The site posed a problem of mixed chemistry: an antibody Fv had to cover a largely helical surface on which leucines lay among acidic side chains, an arginine and a short loop rich in hydrogen-bonding groups. Burying such a surface removes water from polar groups, which then need new partners. The target was the DNA-binding transcriptional regulator YiaG from Rhizobiaceae. All structures and effects on binding described here were computed by a predictive model, not measured in a laboratory.

Target sequence: MTHEPTHSETIRTAMATLGLNQPRFADELGVDQGTVSKWINGKANPSGPVLKLIDRLLADHESQAMAEASE

Starting Fv: VH: QVQLVQSGAEVKKPGSSVKVSCKASGGTSSFPRISWVRQAPGQGLEYLGEVLPYFGHANYNKKFKGRVTITADKSTSTAYMELSSLRSEDTAVYYCARFDNGVRDGGTAFDYWGQGTMVTVSS VL: DVVMTQSPLSLPVTLGQPASISCRSSQSLLYFDGDTYLNWFQQRPGQSPRRLIYKASNRASGVPDRFSGSGSGTDFTLKISRVEAEDVGVYYCMQDMHIPSTFGQGTKLEIK

The two are predicted to dock like this:
């Protein structure tokens, strides 16, 4: 039975995978400083478009990592 | 396991440009933010800027006023730093670096530095 | 840009004695997540830098426990409880909260 990630888990995974701290992640997503912290702590929810962007970035990273591992 | 390997030393004349490469390798590592830092002989560390390959975006230290261009090629896991309109005070060792904060692996942080690329600007 | 100011810039220390290095930032490094984005780096003679401390007080992987960091906001301290010969080098603080990141001037630690 698979665990569905929370928004907090998704955000933390994205930052770790993309090598960004919260100040950089907020800047790259175009949100105010501190917004990512609110998402992680459950005090706000990321928008649908932001979640789709994050999912696309993680998919792009996964494709690149798989290509490198097959070498 | 992550390694950053830089291109070799360069000797340049004032007014020219230099482009230093930084190839990341090591298992299944991602190609995240790559930072560029320089150090003139006998001097301290100076941050030039960074590239975020998955966003296609770079941030710069404004001191260089557009003389520096930092790019990345995801297909080769290579970052590049190009410095134009070289001056003698640009003589320095140029490092690429990657700073992992380790938030997901128990709070332990790692950093990875290239070996450095000496750029000498002489008239 | 955020200015990072280190003190002292030159630090002669007797082997086996403690050492203390201060760093002050021109803006707060306390972020909305409760973390303080201040790093300390060591550069031994002839080597690339390596990170000793991240988020003001956490030791990086492989760093001996004689190194410790403290502080929050704008005032930070790196301490070495007992200086060893291998600790000779230059120490830098760096902030990684405000864009762009910035370094202090460095503190050269020498054995007297």
């Amino acid at each position: 039975m698979t665990h569905e990630p929370t928004h907090s888990e998704t955000i933390r995974t994205a930052m770790a995978t993309l090598g960004l701290n919260q100040p950089r992640f907020a800047d790259e997503l175009g949100v105010d400083q501190g917004t990512v912290s609110k998402w992680i702590n459950g005090k706000a929810n990321p928008s649908g478009p932001v979640l789709k962007l994050i999912d696309r970035l993680l998919a792009d990273h996964e494709s690149q990592a798989m290509a490198e591992a097959s070498e | 396991q992550v390694q950053l390997v830089q291109s070799g030393a360069e000797v340049k004349k004032p007014g020219s440009s230099v482009k230093v490469s930084c190839k990341a390798s090591g298992g299944t590592s991602s190609f995240p933010r790559i930072s560029w830092v320089r150090q003139a002989p006998g001097q301290g560390l100076e941050y030039l800027g960074e590239v975020l390959p998955y966003f296609g975006h770079a941030n710069y230290n404004k001191k260089f006023k557009g003389r520096v261009t930092i790019t990345a090629d995801k297909s080769t896991s290579t970052a590049y730093m190009e410095l134009s309109s070289l001056r003698s005070e640009d003589t320095a060792v140029y490092y690429c670096a990657r700073f992992d904060n380790g938030v997901r692996d128990g709070g332990t942080a790692f950093d990875y530095w290239g070996q450095g690329t000496m750029v000498t600007v002489s008239s | 840009d955020v200015v990072m100011t280190q003190s002292p810039l030159s630090l002669p220390v007797t082997l086996g004695q403690p050492a203390s290095i201060s760093c002050r930032s021109s803006q707060s490094l306390l972020y909305f997540d409760g973390d303080t984005y201040l790093n300390w780096f060591q550069q031994r003679p002839g080597q690339s830098p390596r990170r000793l401390i991240y988020k003001a007080s956490n030791r990086a992987s492989g760093v001996p426990d004689r190194f410790s960091g403290s502080g929050s906001g704008t005032d930070f301290t790196l301490k070495i409880s007992r200086v060893e010969a291998e600790d000779v080098g230059v120490y830098y603080c760096m902030q990684d909260m405000h864009i762009p990141s910035t370094f202090g001037q460095g503190t050269k630690l020498e054995i007297k």

Residues were numbered sequentially along each chain, without an antibody numbering scheme. In the starting model, target Arg24 formed salt bridges with heavy-chain Glu50 and light-chain Asp96, while aromatic side chains from CDR-H2 and CDR-L1 rested on the surrounding surface. Each step was made from, and compared with, the best design so far, called the parent.

## Step 1: heavy-chain 52

The predicted binding call for heavy-chain p.Leu52Lys was a large loss. In CDR-H2, the leucine had rested against target Glu28. A lysine might have paired with that acid, but the variant could not be placed reliably on the target, so no contacts were available to explain the result.

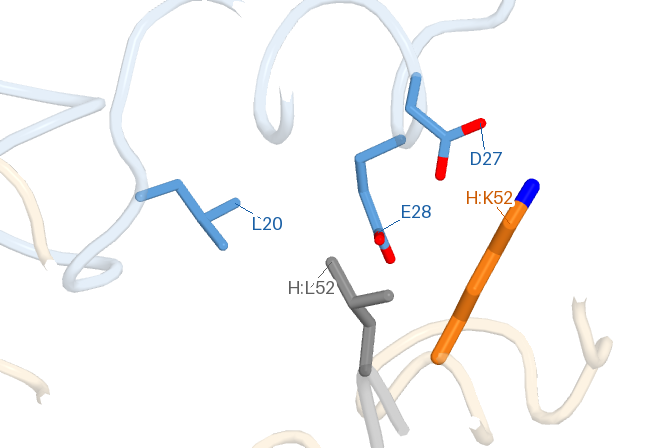
Heavy-chain p.Leu52Lys, with the old side chain in gray, the new one in orange and target Leu20, Asp27 and Glu28 in blue. In every panel, a dashed line is a polar contact in that particular model; a bond that most other predictions lack is treated as absent in the text.

## Step 2: light-chain 101

With light-chain p.Ser101Lys in place, modelled binding was far weaker than for the parent. This CDR-L3 serine had hydrogen-bonded to target Arg24, and the variant gave no dependable binding arrangement. Putting a long, positive side chain where a small hydroxyl had met the arginine probably caused both crowding and repulsion.

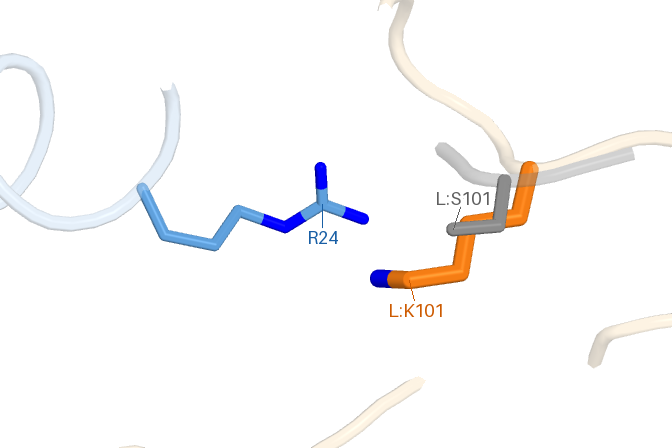
Light-chain p.Ser101Lys beside target Arg24, with the variant laid onto the parent's pose.

## Step 3: heavy-chain 29 and 110

Heavy-chain p.Ser29Phe/p.Phe110Leu was expected to raise affinity, and the variant became the parent. In CDR-H1, Ser29 had only grazed target Glu68, whereas Phe29 hydrogen-bonded to it through the backbone. Position 110, in CDR-H3, had no lasting target contact with either side chain.

Nearby, heavy-chain Ser30 gained hydrogen bonds to target Gln64 and Glu68, and heavy-chain Phe31 settled against target Leu18. Heavy-chain Tyr54 gave up that leucine, and heavy-chain Leu52 left target Glu28. The gain may have come from a better seating of CDR-H1, but neither replacement could be credited alone.

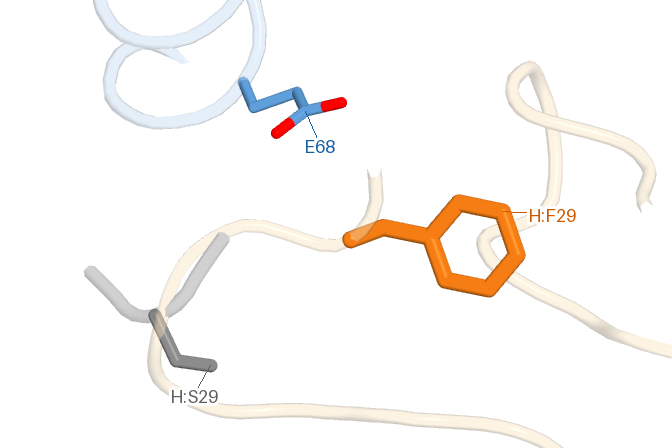
Heavy-chain p.Ser29Phe near target Glu68, with the old binder laid onto the new pose.

## Step 4: light-chain 97

All told, the light-chain p.Met97Val variant was predicted to bind far more weakly. Met97, in CDR-L3, had made a backbone hydrogen bond to target Gln33; with valine, the model found no trustworthy complex. Valine branches close to the backbone and may have disturbed the shape of the loop.

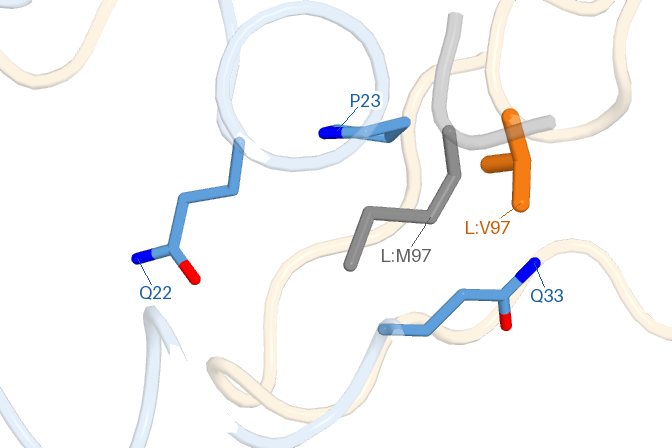
Light-chain p.Met97Val with target Gln22, Pro23 and Gln33.

## Step 5: heavy-chain 31

The computed call for heavy-chain p.Phe31Asn was a probable loss of binding. The CDR-H1 ring had lain against target Leu18 and His61, which asparagine scarcely reached. Heavy-chain Tyr54 took up contact with both but lost its hydrogen bond to target Asp60, and heavy-chain Ser30 lost its bond to target Gln64. A small amide seemed a poor cover for this patch, although the tyrosine may have partly compensated.

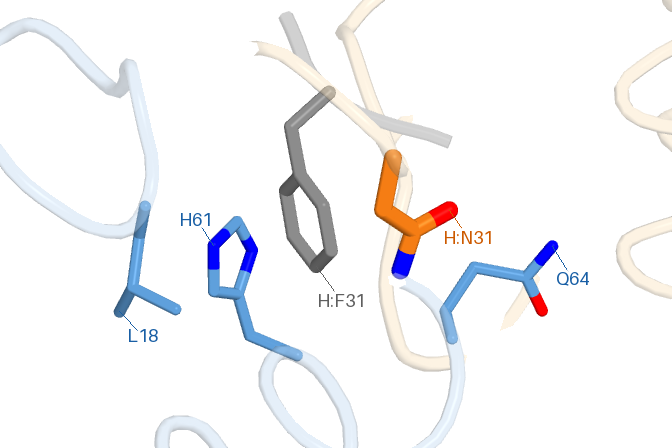
Heavy-chain p.Phe31Asn with target Leu18, His61 and Gln64.

## Step 6: heavy-chain 57 and 101

With heavy-chain p.His57Phe/p.Asn101Tyr in place, predicted binding was far weaker than for the parent. His57 in CDR-H2 had hydrogen-bonded to target Glu28. Asn101 in CDR-H3 had fitted along target Gly19, Leu20 and Asn21, bonding to the Gly19 backbone. The variant had no reliable placement. Phenylalanine could not make the histidine's bond, and tyrosine may have been too bulky for the loop, but their effects were not separated.

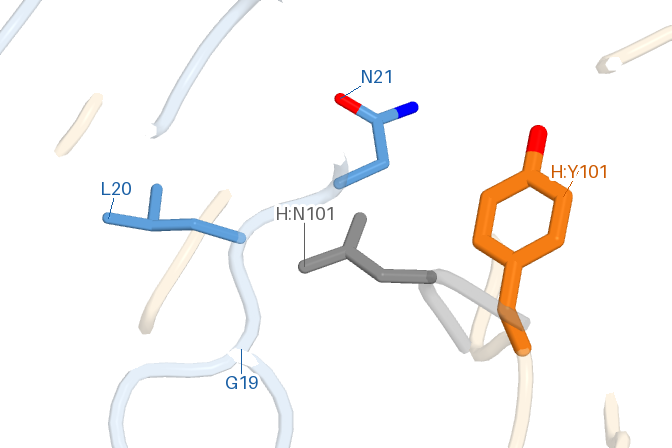
Heavy-chain p.Asn101Tyr beside target Gly19, Leu20 and Asn21, with the variant laid onto the parent's pose.

## Step 7: light-chain 97

Light-chain p.Met97Tyr was expected to lower affinity. Where methionine had offered a backbone hydrogen bond to target Gln33, tyrosine lay against target Pro23 and Gln33 and hydrogen-bonded to the latter. Light-chain Phe32 also gained a backbone bond to target Asn41. However, heavy-chain Ser30 lost its bond to target Glu68, and heavy-chain Val103 came away from target Met15. The ring's local gains may have been paid for across the interface.

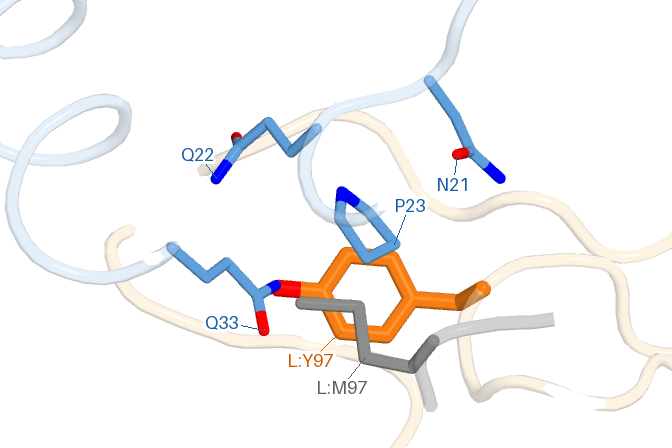
Light-chain p.Met97Tyr with target Asn21, Gln22, Pro23 and Gln33.

## Step 8: light-chain 37

Overall, the light-chain p.Tyr37Asp variant was modelled as binding far more strongly, and it became the parent. The CDR-L1 tyrosine had covered target Asn21, Gln22 and Pro23 and bonded to the Gln22 backbone. Aspartate instead hydrogen-bonded to target Asn21.

Heavy-chain Thr28, Phe31 and Leu52 gained packing against target Gln64, Leu57 and Glu28, respectively. Heavy-chain Phe29 and Ser30 lost their bonds to target Glu68, and heavy-chain Phe55 left target Leu20. A short hydrogen-bond acceptor plausibly suited this polar stretch better than a ring and let the heavy chain settle more favorably.

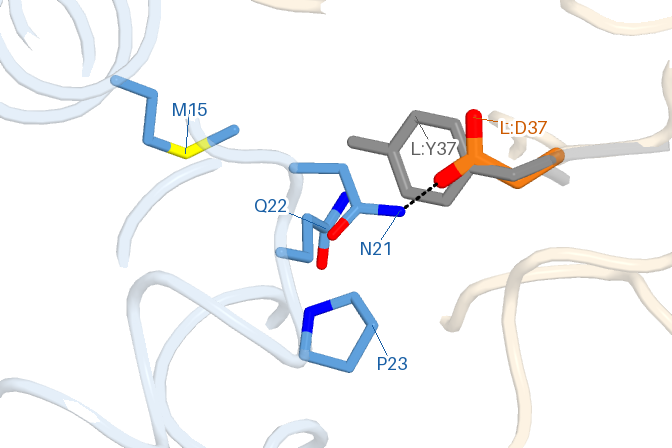
Light-chain p.Tyr37Asp with target Met15, Asn21, Gln22 and Pro23.

## Step 9: heavy-chain 52

For heavy-chain p.Leu52Phe, the binding prediction was a loss. Leucine had fitted against target Arg24, Asp27 and Glu28, while phenylalanine met target Leu20 and Arg24. The hydrogen bond from heavy-chain Asn59 to target Asp27 disappeared, as did contact between light-chain Phe32 and target Lys43. Taken with the lysine result, this suggested a space suited to a medium-sized, uncharged side chain.

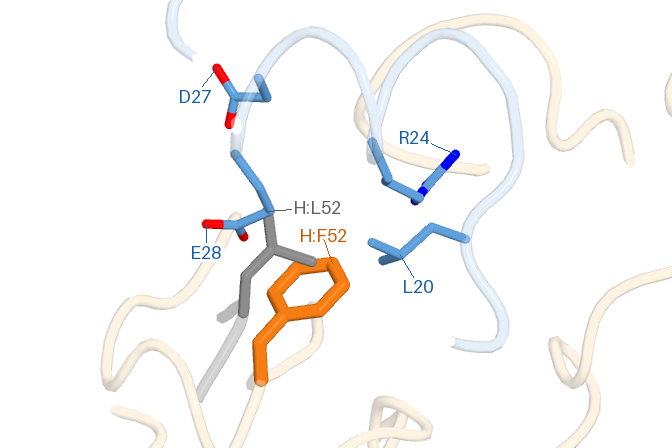
Heavy-chain p.Leu52Phe with target Leu20, Arg24, Asp27 and Glu28.

## Step 10: heavy-chain 26 and 31

With heavy-chain p.Gly26Leu/p.Phe31Asn in CDR-H1, computed binding was far weaker than for the parent. Gly26 had brushed target Glu68, and Leu26 held no steady contact. Phe31 had nestled among target Leu18, Leu57, Asp60 and His61, whereas Asn31 only skimmed target Gln64. Heavy-chain Thr28 and Ser30 also lost their hold on that glutamine, and new CDR-H2 contacts with target Leu20 and Glu28 did not make up the difference. Removing the ring was a likely contributor, though the glycine replacement could also have mattered.

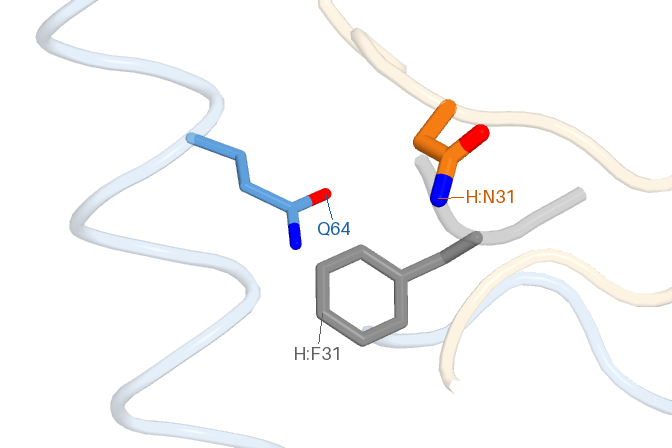
Heavy-chain p.Phe31Asn near target Gln64, with the old binder laid onto the new pose.

## Step 11: heavy-chain 33

Heavy-chain p.Arg33Pro was expected to raise affinity and was carried forward. The CDR-H1 arginine had pressed against target Arg24, bringing like charges together. Proline kept contact with that residue and also met target Leu20. Heavy-chain Phe31 gained target Leu20 while leaving Asp60, heavy-chain His57 bonded to target Asp27, and heavy-chain Phe55 left target Leu57. Relief of repulsion, together with nonpolar cover for target Leu20, was the likeliest explanation.

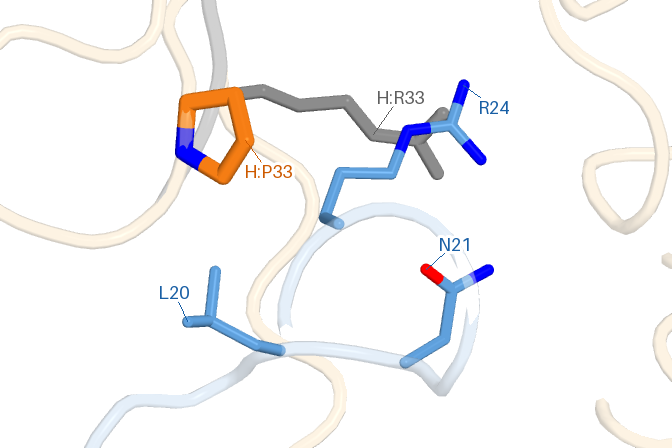
Heavy-chain p.Arg33Pro with target Leu20, Asn21 and Arg24.

## Step 12: heavy-chain 32

All told, the heavy-chain p.Pro32Ile variant bound far more weakly in the prediction. The CDR-H1 proline had sat against target Gly19, while isoleucine made only glancing contact with target Leu18 and Gly19. Heavy-chain Phe31 shifted from target Leu20 and Leu57 to Gln64, and heavy-chain Phe29 lost its backbone bond to that glutamine. Heavy-chain Asn101 gained contacts with the target loop, without rescuing the variant. Proline's rigidity may have kept the neighboring phenylalanine aimed at the leucines.

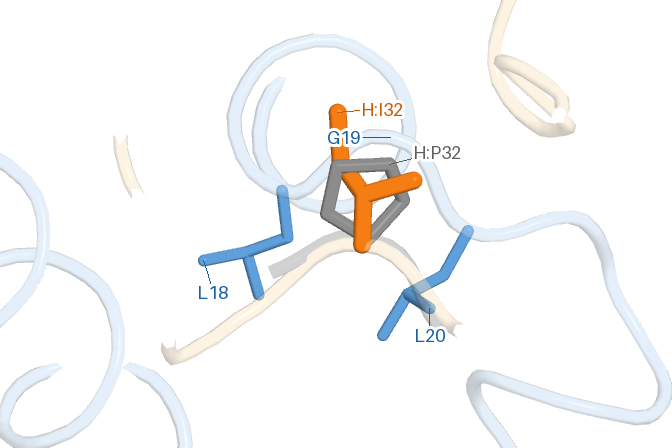
Heavy-chain p.Pro32Ile with target Leu18, Gly19 and Leu20.

## Step 13: heavy-chain 32 and 110

The modelled binding call for heavy-chain p.Pro32Tyr/p.Leu110Met was a large loss. Tyrosine retained the proline's contact with target Gly19 and added target His61, while position 110 still made no steady contact. Despite gains in CDR-H2, heavy-chain Thr28 came off target His61 and Gln64, and heavy-chain Phe29 again lost its backbone bond. The resemblance to the previous step pointed toward the missing proline, but a contribution from methionine was not excluded.

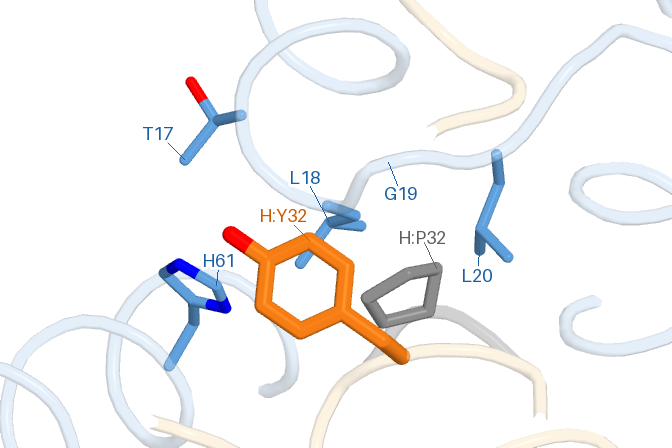
Heavy-chain p.Pro32Tyr with target Thr17, Leu18, Gly19, Leu20 and His61.

## Step 14: light-chain 97

With light-chain p.Met97Lys in place, predicted binding was about the same as for the parent, which was retained. Both side chains only grazed target Pro23 and Gln33. Light-chain Phe32 lost its contacts with target Ser37 and Lys38, while heavy-chain Arg104 reached target Arg12. Unlike valine and tyrosine, lysine is unbranched and flexible like methionine, which may explain why it was tolerated, although the parent had changed since those steps.

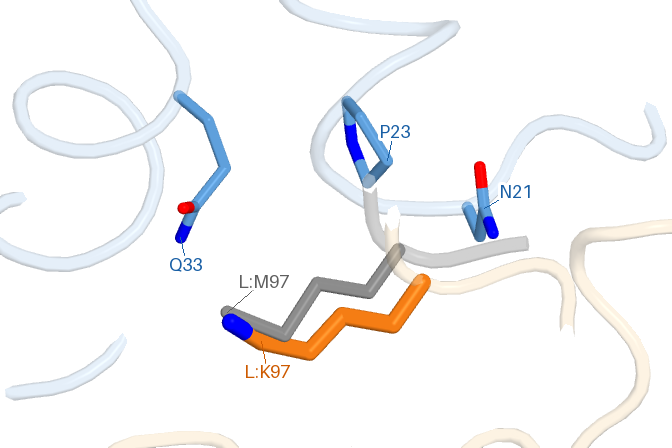
Light-chain p.Met97Lys with target Asn21, Pro23 and Gln33.

## Step 15: light-chain 35

Light-chain p.Asp35Tyr was expected to leave affinity about intact and was not carried forward. The CDR-L1 aspartate had hardly reached target Gln22; tyrosine lay against target Gln22 and Pro23 and hydrogen-bonded to target Asn21. Heavy-chain Phe55 gained target Leu53 and Leu57, but heavy-chain Phe31, Pro33 and Leu52 lost target Leu20, Arg24 and Asp27, respectively. The gains and losses appeared to cancel.

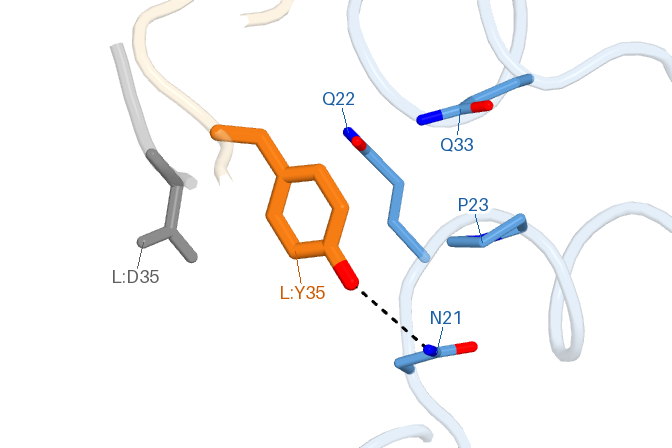
Light-chain p.Asp35Tyr with target Asn21, Gln22, Pro23 and Gln33.

## Step 16: heavy-chain 31

Overall, the heavy-chain p.Phe31Leu variant was computed to bind far more weakly. Phenylalanine had spanned target Leu18, Leu20, Leu57 and His61, whereas leucine merely brushed target Gln64. Heavy-chain Thr28 also lost its seat on target His61, Gln64 and Ala65. Since asparagine had probably fared worse too, the patch seemed to call for the size and flat face of a ring, beyond hydrophobicity alone.

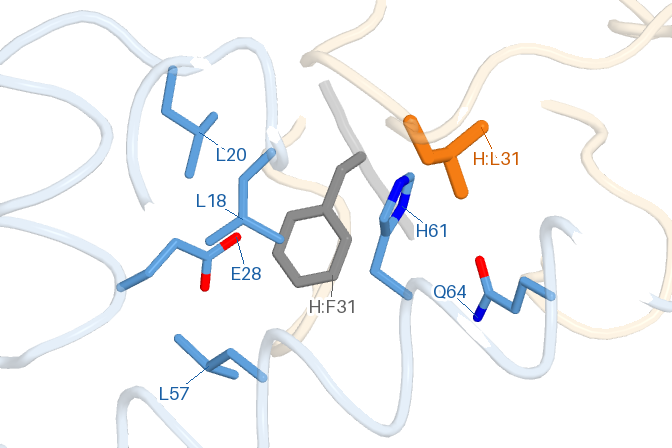
Heavy-chain p.Phe31Leu with target Leu18, Leu20, Glu28, Leu57, His61 and Gln64.

## Step 17: heavy-chain 59

The predicted call for heavy-chain p.Asn59Asp was a loss of binding. The CDR-H2 asparagine had hydrogen-bonded to target Asp27, and aspartate put a negative charge beside that acid instead. Heavy-chain Leu52 and His57 also lost contact with it, and heavy-chain Pro33 left target Arg24. Because the side chains were so similar in shape, the exchange of a donor for a repelling charge was the probable cause.

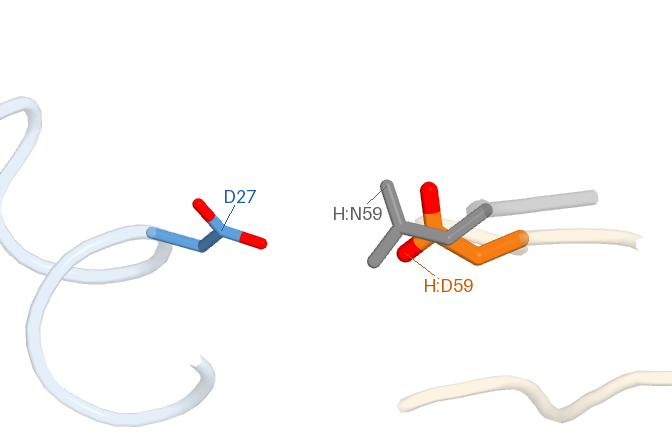
Heavy-chain p.Asn59Asp beside target Asp27.

## The resulting design

The best design was the parent established in step 11, predicted to bind far better than the starting Fv and modelled with a confident interface. It carried heavy-chain p.Ser29Phe/p.Arg33Pro/p.Phe110Leu and light-chain p.Tyr37Asp.

Final Fv: VH: QVQLVQSGAEVKKPGSSVKVSCKASGGTFSFPPISWVRQAPGQGLEYLGEVLPYFGHANYNKKFKGRVTITADKSTSTAYMELSSLRSEDTAVYYCARFDNGVRDGGTALDYWGQGTMVTVSS VL: DVVMTQSPLSLPVTLGQPASISCRSSQSLLYFDGDTDLNWFQQRPGQSPRRLIYKASNRASGVPDRFSGSGSGTDFTLKISRVEAEDVGVYYCMQDMHIPSTFGQGTKLEIK

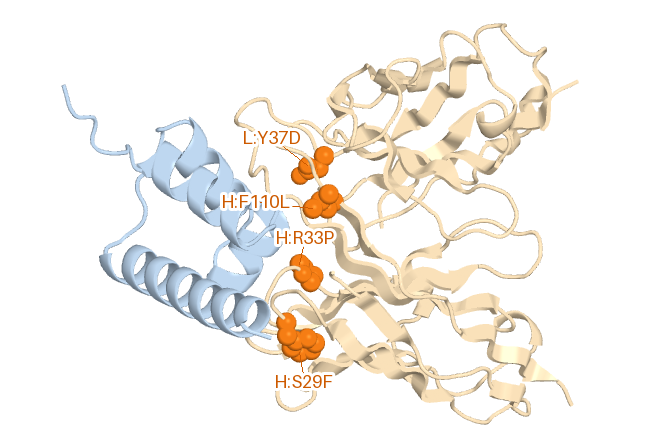
The whole final complex, with the target in pale blue, the binder in pale orange and the side chains that differ from the start as orange spheres.

## What the predictions favored

Over target Leu18, Leu20, Leu57 and His61, the predictions favored an aromatic ring at heavy-chain 31, followed by prolines at 32 and 33. The preceding heavy-chain residues, Thr28 to Ser30, held the helix around target Gln64. Shrinking the ring or replacing heavy-chain Pro32 was disfavored.

Around target Arg24, they favored acidic or neutral partners: the salt bridge from heavy-chain Glu50, the small hydroxyl of light-chain Ser101 and the backbone of light-chain Asp96. Positive side chains at heavy-chain 33 or light-chain 101 were best avoided. Target Asp27 was served by hydrogen-bond donors at heavy-chain 57 and 59, and an acid at 59 was disfavored. Beside them, leucine at heavy-chain 52 did better than lysine or phenylalanine.

Along the target loop from Gly19 to Asn21, the preferred design used short polar residues, light-chain Asp37 and heavy-chain Asn101, though the latter was never varied alone. Light-chain 97 appeared to need a flexible, unbranched side chain. Extra aromatic contacts there or at light-chain 35 brought no predicted benefit, and in both cases came with the loss of heavy-chain contacts elsewhere.